# Fitting an antibody to a helical surface of VPS28-1

A surface that mixes charged and nonpolar side chains makes competing demands on a binder, which must cover the hydrophobic groups without leaving nearby charges stripped of water and unpaired. The largely helical site considered here, on vacuolar protein sorting-associated protein 28 homolog 1 (VPS28-1) of *Arabidopsis thaliana*, poses this problem for an antibody Fv. All structures are computer models, and all effects on binding are predicted from them rather than measured.

Target sequence: MEVKLWNDKREREMYENFAELYAIIKATEKLEKAYIRDLISPSEYETECQKLIVHFKTLSASLKDMVPNIERFAETYKMDCSAAVYRLVTSGVPATVEHRAAASASTSSSASVVAECVQNFITSMDSLKLNMVAVDQVYPLLSDLSASLNKLSILPPDFEGKIKMKEWLLRLSKMGASDELTEQQARQLHFDLESSYNSFMAALPNAGN

Starting Fv: VH: QVQLVQSGAEVKKPGASVKVSCKASGYKFTSYGINWVRQAPGQGLEWMGWISAYEGYTNYAQKVQGRVTMTADTSTSTAYMDLRSLRSDDTAVYYCARDRGWLPYYGMDVWGQGTTVTVSS VL: DIVMTQTPLSLSVTPGQPASISCKSSQSLLHSDGKTYLYWYLQKPGQPPQLLIYEVSNRFSGVPDRFSGSGSGTDFTLKISRVEAEDVGIYYCMQSIQLPLTFGQGTKVEIK

The two are predicted to dock like this:
């Protein structure tokens, strides 16, 4: 028996998004606890945590008007998910990345700026994997990424990611908002993002030194 | 046009139960939370709980936890508050009130007319 | 629970004169999101409460501009610049920084 909980398509989407938000917070809490207890490898943890963070950002943006504060959502629903709320709302990056960012901050830069850069890289790459290839979907992502990279003082002015993202932003600015990247363009952008991300992570100080 | 219309006054004996209805009209019922607030004669306002009108999740004040059940019927746009094991100090006017948001934090902008519940032996 | 304390509990005002109501909370109502969760309601004789002010100082739709709210942290004030006959009733402050929601004990405003 199907229970009809909504009267139109927008109402259905909002209900589904609330249920998914609850599930993501719960899943993140379980993942954080598994990582602390050494029940999952750091690389497996990082991969799964990044997926949850991307989904969370999408859902929280779509629910911003109705749920402007995720901490209050978790409190209202008695979720007892403090590790998840910290990870998703306060940190914005996996614990493994946060530890590397803290090492970088002790040398020259704020941990929060490094976390912002990582979040923007991951969001951009995963959005392309989900086939979000329209200019008005891609341009804001790359603009945010470029801005965050420019805030981080340990990166040289000629850092590959800064150059590549500015080149892509220029290319996109000449296209119509509803135009889509071709498959070849999307593959190249994805490669450039991955290459730039790897270079970014390599530019961070190694742990402990 | 946005309004909440509550069921009529009730007179009950100690130990009985009461179920107050709150019918919403003029807005999308499932987009806003419903709070229940009571007011004993000559007294101030006391929050009893909140329900998500959409999925029916609830948060109750500790004082009434275990005796209250709040429900919502989206097909009729009606919220209900069932208070059991009534005592004389449950005599009050019971209000339903719509929150400005989904969660119970943004102010109660629409109130029902109130339902007087009298508990006497 | 957060205790909300209103003063005075009763206020007699000559028409056209100002009125001021104080509300103090037992802890800060400022949330980490930068908002302060303090609300004012008016309950006119024989009516349910109605929202006057949300988030300290914002007048709700249809509320006359003679009503103003101010304050921060734990100390809040509702002011009526010129009291009119229709302003008679009981004024309540409310906090929503945490559950349970709690109200002040009320301030009865009467015309002298």
């Amino acid at each position: 028996m199907e229970v009809k909980l909504w009267n139109d398509k927008r109402e259905r989407e909002m209900y589904e998004n609330f249920a998914e938000l609850y599930a993501i917070i719960k899943a993140t809490e379980k993942l954080e606890k598994a990582y602390i207890r050494d029940l999952i490898s750091p690389s497996e943890y990082e991969t799964e945590c990044q997926k949850l963070i991307v989904h969370f950002k999408t859902l929280s943006a779509s629910l911003k008007d109705m749920v402007p504060n995720i901490e209050r959502f978790a409190e209202t629903y008695k979720m007892d998910c403090s590790a998840a709320v910290y990870r998703l709302v306060t940190s914005g990056v996996p614990a493994t990345v946060e530890h590397r960012a803290a090492a970088s901050a002790s040398t020259s830069s704020s941990a929060s700026v490094v976390a912002e850069c990582v979040q923007n890289f991951i969001t951009s790459m995963d959005s392309l994997k989900l086939n979000m290839v329209a200019v008005d979907q891609v341009y804001p992502l790359l603009s945010d990424l470029s801005a965050s990279l420019n805030k981080l003082s340990i990166l040289p002015p000629d850092f590959e990611g800064k150059i590549k993202m500015k080149e892509w932003l220029l290319r996109l600015s000449k296209m119509g908002a509803s135009d889509e990247l071709t498959e070849q363009q999307a593959r190249q952008l994805h490669f450039d993002l991955e290459s730039s991300y790897n270079s970014f992570m390599a530019a961070l100080p190694n742990a402990g030194n | 046009q946005v309004q909440l219309v509550q069921s009529g006054a009730e007179v009950k004996k100690p130990g009985a139960s009461v179920k107050v209805s709150c019918k919403a009209s003029g807005y999308k019922f499932t987009s806003y939370g419903i709070n229940w607030v009571r007011q004993a004669p000559g007294q101030g306002l006391e929050w009893m709980g909140w329900i998500s009108a959409y999925e029916g999740y609830t948060n109750y004040a500790q004082k009434v936890q275990g005796r209250v059940t709040m429900t919502a019927d989206t097909s009729t746009s009606t919220a209900y508050m069932d208070l059991r094991s009534l005592r004389s100090d449950d005599t009050a006017v019971y209000y339903c009130a719509r929150d400005r948001g989904w969660l119970p934090y943004y102010g109660m902008d629409v109130w029902g007319q109130g339902t007087t519940v009298t508990v006497s032996s | 629970d957060i205790v909300m304390t209103q003063t005075p509990l009763s206020l007699s005002v000559t028409p056209g004169q100002p009125a001021s109501i104080s509300c103090k909370s037992s802890q800060s109502l400022l949330h980490s999101d930068g908002k302060t969760y303090l609300y004012w309601y008016l309950q006119k004789p024989g009516q349910p409460p109605q929202l006057l002010i949300y988030e300290v100082s914002n007048r709700f739709s249809g509320v006359p501009d003679r009503f103003s709210g101010s304050g921060s942290g734990t100390d809040f004030t509702l002011k009526i610049s010129r009291v009119e006959a229709e302003d008679v009733g009981i004024y309540y402050c409310m906090q929503s920084i945490q559950l349970p929601l709690t109200f002040g004990q009320g301030t009865k405003v009467e015309i002298k």

The prefixes H: and L: mark the antibody's heavy and light chains, while unprefixed residues belong to the target. Numbering is sequential along each chain. Each step modifies the parent sequence, meaning the best design so far. The starting Fv has no reliable modelled position on the target.

## 1. H:K28T and H:Y57N

This pair of swaps is predicted to leave binding as poor as before. It removes a positive charge from CDR-H1 and an aromatic ring from CDR-H2, but neither design docks convincingly enough for contacts to be compared. The parent sequence is unchanged.

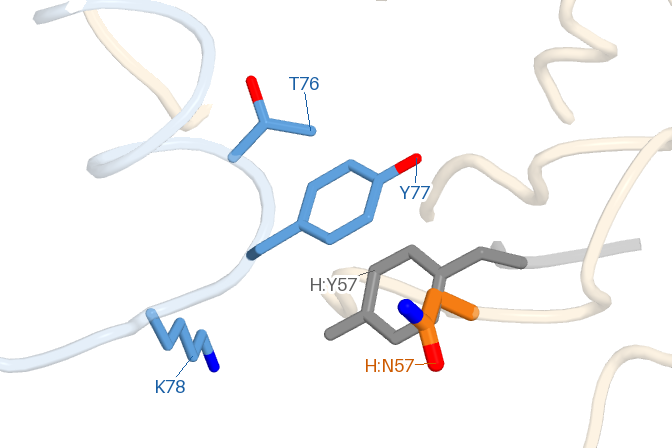
H:Y57N with Thr76, Tyr77 and Lys78, showing the old side chain in gray, the new one in orange and target residues in blue. Only one of the repeated predictions is pictured each time, with dashes for its possible hydrogen bonds; the text follows the consensus of the predictions, so the two can differ.

## 2. H:Y57N, H:N59D and L:Q98K

Combining H:Y57N with H:N59D and L:Q98K brings no predicted improvement in binding. With a carboxylate added to CDR-H2 and an amine to CDR-L3, the interface remains undefined, and the swaps are dropped.

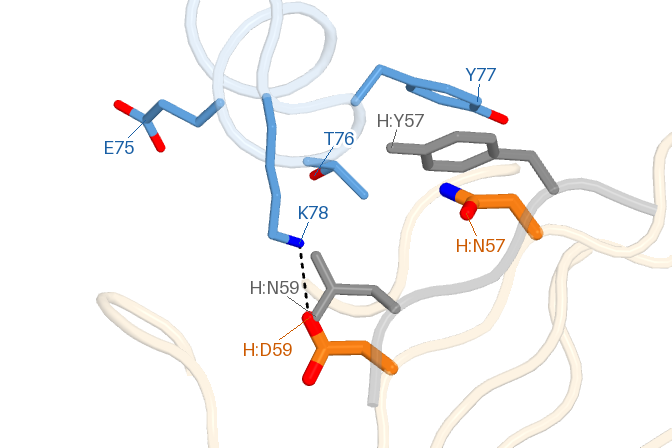
H:Y57N and H:N59D with Glu75, Thr76, Tyr77 and Lys78.

## 3. H:N59L, L:S32Y, L:D33Q and L:S96Q

These four swaps are predicted neither to stabilize nor to destabilize the complex. They make CDR-H2 more hydrophobic, enlarge side chains in CDR-L1 and CDR-L3, and remove a negative charge. No dependable orientation emerges, so the starting sequence stays.

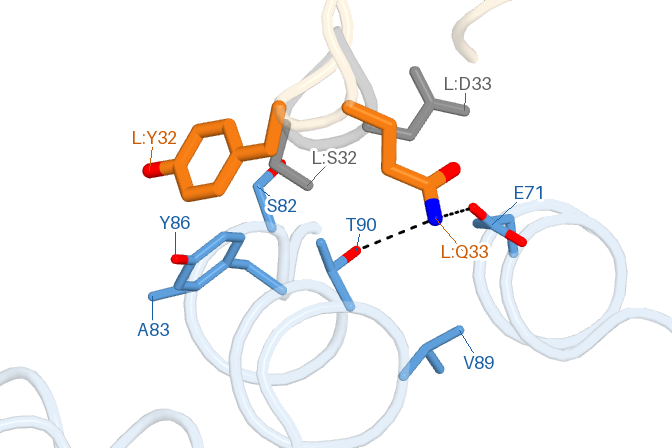
L:D33Q and L:S32Y with Glu71, Tyr86 and Val89, with the parent superposed on the variant.

## 4. H:Y57N, L:S32R and L:L99Y

Predicted binding remains equally poor when H:Y57N accompanies L:S32R and L:L99Y. Arginine in CDR-L1 and tyrosine in CDR-L3 offer large polar groups, but the model establishes no partners for them. Nothing is carried forward.

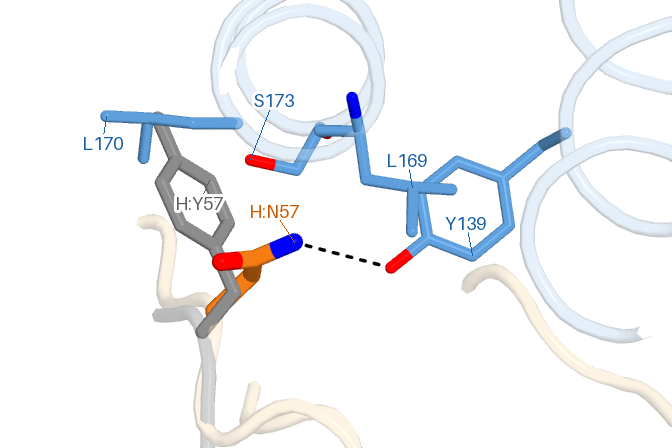
H:Y57N with Tyr139, Leu169, Leu170 and Ser173, with the parent overlaid on the variant.

## 5. H:K28T, H:S31T, H:N59D, H:W102F and L:Q98K

Together, these swaps are predicted to strengthen binding greatly, and all five enter the parent sequence. The Fv now adopts a defined position. H:Phe102 in CDR-H3 rests against Phe18 and Met66, H:Thr31 in CDR-H1 meets Met14, and H:Asp59 in CDR-H2 forms a salt bridge with Lys78. H:Thr28 only grazes Glu11, as L:Lys98 does Arg72.

A phenyl ring suits aromatic and methionine neighbours, and may fit where the larger indole does not. Only the swaps at H:31 and H:102 are new, but the others were previously tested alongside H:Y57N, which could have masked a benefit. No single swap can therefore take the credit.

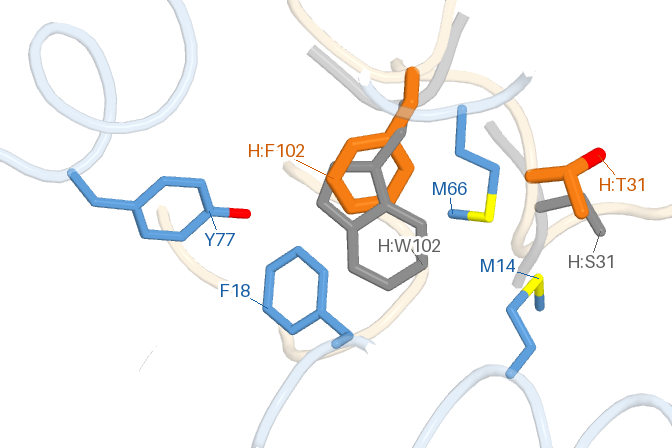
H:W102F and H:S31T with Met14, Phe18, Met66 and Tyr77.

## 6. H:T31W and L:S96E

Introducing H:T31W with L:S96E is predicted to destabilize the complex severely. In the parent sequence, H:Thr31 lies against Met14 and L:Ser96 hydrogen-bonds through its backbone to Arg72, whereas the variant cannot be placed reliably. The rigid indole may crowd the helix, or glutamate may disturb CDR-L3 despite complementing arginine in charge. Both are discarded.

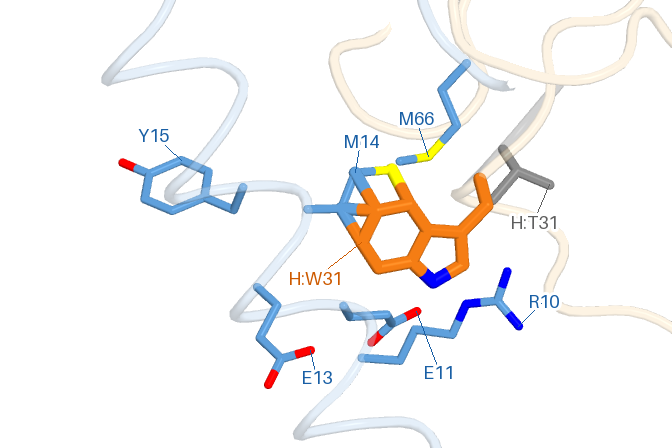
H:T31W with Arg10, Glu11, Met14, Tyr15 and Met66.

## 7. H:F102W and L:S96D

Binding is predicted to weaken sharply with H:F102W and L:S96D, and neither is kept. They alter the ring that contacts Phe18 and Met66 and the residue whose backbone holds Arg72, leaving no credible docked arrangement. This fits a preference for phenylalanine at H:102. However, both variants with an acid at L:96 fare badly, so that swap could equally be responsible.

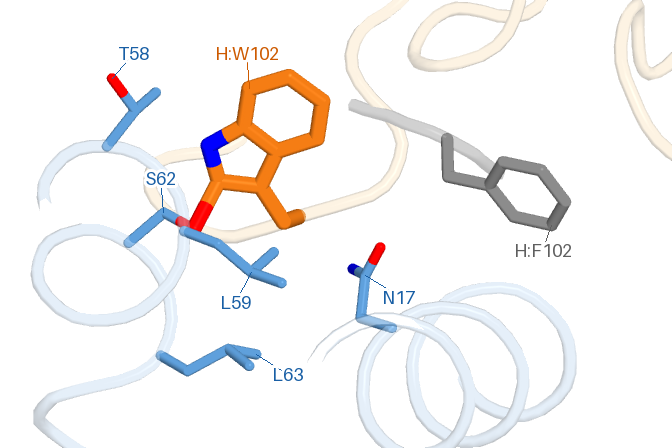
H:F102W with Asn17, Leu59, Ser62 and Leu63, with the parent superposed on the variant.

## 8. H:T30K, H:T31R and H:Y54I

This combination is predicted to improve binding and becomes the parent sequence. Where H:Thr30 only brushed Glu11 and Met14, H:Lys30 lies against both and forms a salt bridge with Glu11. Position H:31 exchanges its contact with Met14 for one with Met66. H:Ile54 gives up the tyrosine's hydrogen bond to the Tyr15 backbone, but retains packing against Met14 and Tyr15 and adds Phe18. Neighbouring H:Glu55 gains contact with Tyr15.

Long basic side chains plausibly suit this region because their methylene groups can cover methionine while their tips remain solvated or paired. The individual contributions are unresolved.

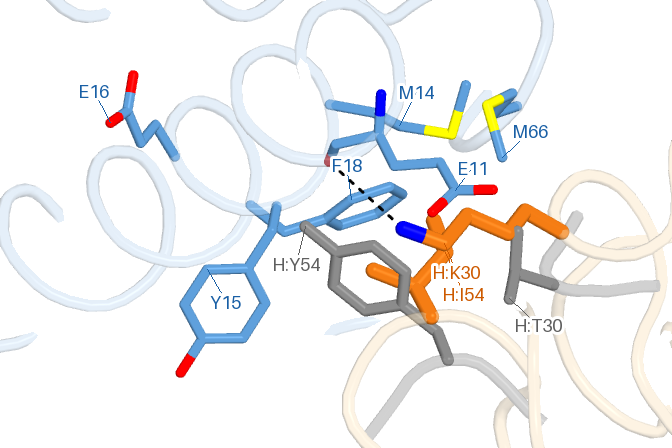
H:Y54I and H:T30K with Glu11, Met14, Tyr15 and Phe18.

## 9. H:I54L and H:G101K

Pairing H:I54L with H:G101K is predicted to impair binding greatly, so the parent sequence stands. Beforehand, H:Ile54 contacts Met14, Tyr15 and Phe18, while H:Gly101 has no persistent partner. Afterwards, the interface is too uncertain to describe. Glycine may give CDR-H3 a conformation or clearance that lysine cannot, although the altered branching at H:54 could also contribute.

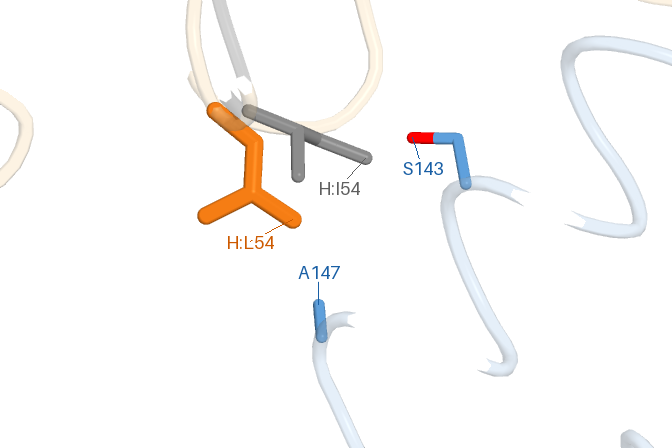
H:I54L with Ser143 and Ala147, with the parent overlaid on the variant.

## 10. H:K30R and H:G56K

These swaps are predicted to stabilize the complex, and both are adopted. H:Arg30 preserves packing against Glu11 and Met14, but loses the salt bridge and approaches the similarly charged Arg10. H:Lys56 makes glancing contact with Leu5, where glycine had no consistent partner. Contact with Phe18 passes from H:Ile54 to H:Glu55. These changes do not readily explain the gain.

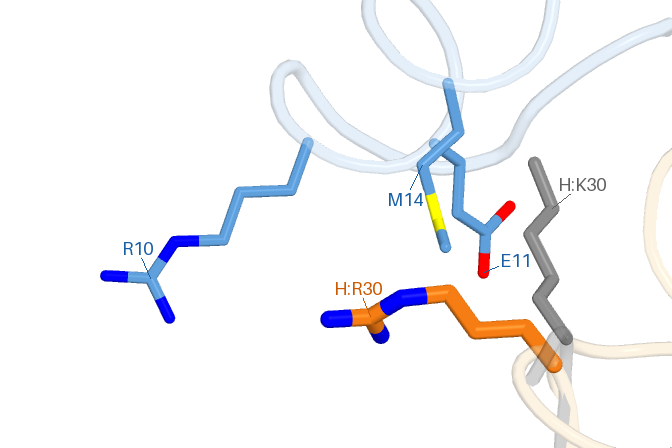
H:K30R with Arg10, Glu11 and Met14.

## 11. H:E55K and H:L103I

With H:E55K and L:103 of the heavy chain changed to isoleucine (H:L103I), binding is predicted to weaken drastically. In the parent sequence, H:Glu55 lies against Tyr15, Phe18 and Tyr77 and hydrogen-bonds to Tyr77, while H:Leu103 nestles among Arg72, Phe73 and Thr76. The variant has no trustworthy placement and is set aside. Charge reversal could break the hydrogen bond, and a β-branched isoleucine could fit the helix less well. Either might suffice.

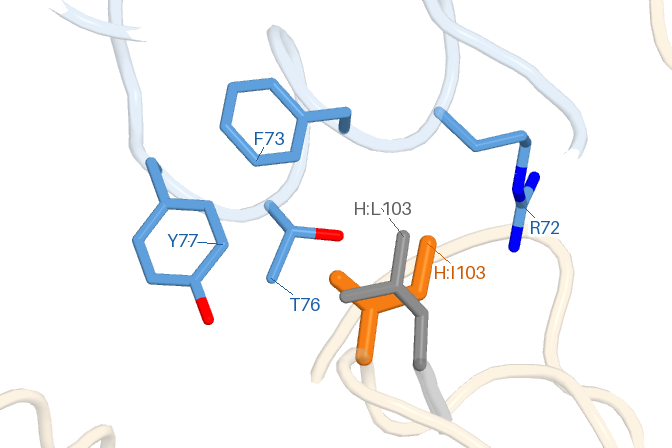
H:L103I with Arg72, Phe73, Thr76 and Tyr77.

## 12. H:R30K, H:I54L and L:N58D

The three swaps are predicted to destabilize the complex slightly and are not retained. H:Lys30 now lacks the arginine's contacts with Glu11 and Met14, and framework residue H:Thr74 loses its hydrogen bond to Glu11. H:Leu54 keeps Tyr15 but trades Glu11 and Met14 for Phe18, while H:Leu103 gains Tyr77. Position L:58 in CDR-L2 makes no lasting contact in either form. A looser hold around Glu11 and Met14 may account for the small decline.

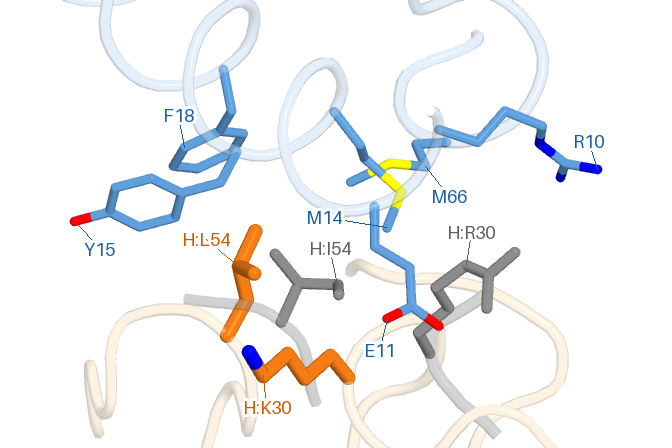
H:I54L and H:R30K with Glu11, Met14, Tyr15 and Phe18.

## 13. H:G101N

On its own, H:G101N is predicted to leave binding essentially unchanged, and glycine stays. Unlike glycine, asparagine hydrogen-bonds to the Asp65 backbone and contacts Met66. H:Arg31 also bonds to that backbone, H:Thr28 settles against Glu11, and Phe18 returns from H:Glu55 to H:Ile54. However, H:Arg30 and H:Ile54 both lose Met14, which may offset the gains. Glycine is thus not indispensable here.

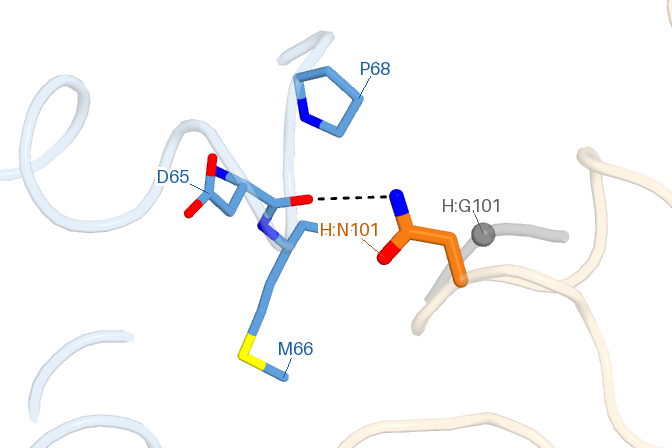
H:G101N with Asp65, Met66 and Pro68.

## 14. H:I54L and H:K56G

Little change in binding is predicted for H:I54L with H:K56G, so the parent sequence is retained. Leucine keeps Met14 and Tyr15 and exchanges Glu11 for Phe18, while glycine gives up the marginal contact with Leu5. H:Arg31 gains a hydrogen bond to the Asp65 backbone as H:Thr74 loses its bond to Glu11.

Unless the two swaps compensate for each other, this tolerance points to H:G101K as the main liability in step 9 and H:K30R as the main benefit in step 10.

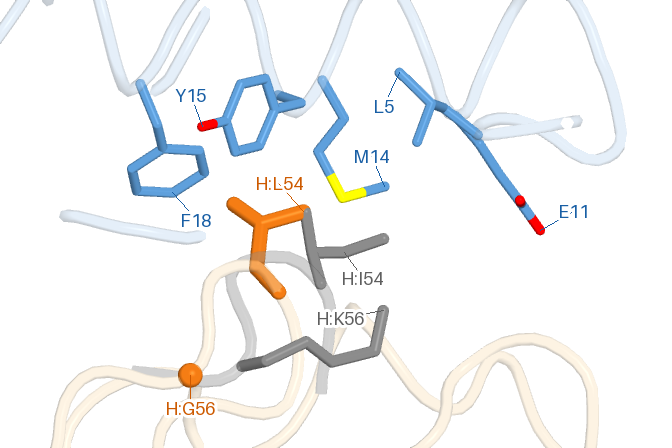
H:I54L and H:K56G with Leu5, Glu11, Met14, Tyr15 and Phe18.

## The resulting design and the preferences of the site

The best design comes from step 10 and carries H:K28T, H:T30R, H:S31R, H:Y54I, H:G56K, H:N59D, H:W102F and L:Q98K. It is predicted to bind far better than the starting Fv, although confidence in its modelled interface is only moderate.

Final Fv: VH: QVQLVQSGAEVKKPGASVKVSCKASGYTFRRYGINWVRQAPGQGLEWMGWISAIEKYTDYAQKVQGRVTMTADTSTSTAYMDLRSLRSDDTAVYYCARDRGFLPYYGMDVWGQGTTVTVSS VL: DIVMTQTPLSLSVTPGQPASISCKSSQSLLHSDGKTYLYWYLQKPGQPPQLLIYEVSNRFSGVPDRFSGSGSGTDFTLKISRVEAEDVGIYYCMQSIKLPLTFGQGTKVEIK

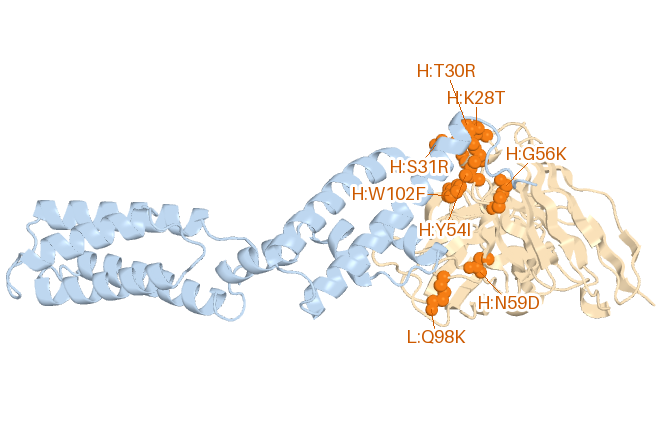
The final complex, with the target in pale blue, the binder in pale orange and side chains that differ from the start as orange spheres.

The predictions favor a hydrophobic centre of moderately sized side chains: phenylalanine at H:102 against Phe18 and Met66, leucine at H:103 against Arg72, Phe73 and Thr76, and isoleucine or possibly leucine at H:54 against Met14 and Tyr15. Long, flexible basic residues at H:30 and H:31, both arginine in the best design, cover Glu11, Met14 and Met66. The aromatic H:Trp50, H:Tyr57 and H:Tyr105 extend the packing around Thr76 and Tyr77.

Around this centre, the favored design supplies matched polar partners. H:Glu55 bonds to Tyr77, H:Asp59 pairs with Lys78, and H:Thr74 bonds to Asn7 and Glu11. L:His31, L:Ser32 and L:Asp33 hydrogen-bond to Glu75, Glu71 and Asn69, respectively, while the backbones of L:Ser96 and L:Ile97 hold Arg72.

The predictions disfavor variants with tryptophan at H:31 or H:102, an acid at L:96, lysine at H:55 or H:101, or isoleucine at H:103. Each was tested alongside another swap, so these are grounds for caution rather than isolated causes. Added contacts alone do not ensure better predicted binding, and preserving the packing around Met14 appears worthwhile.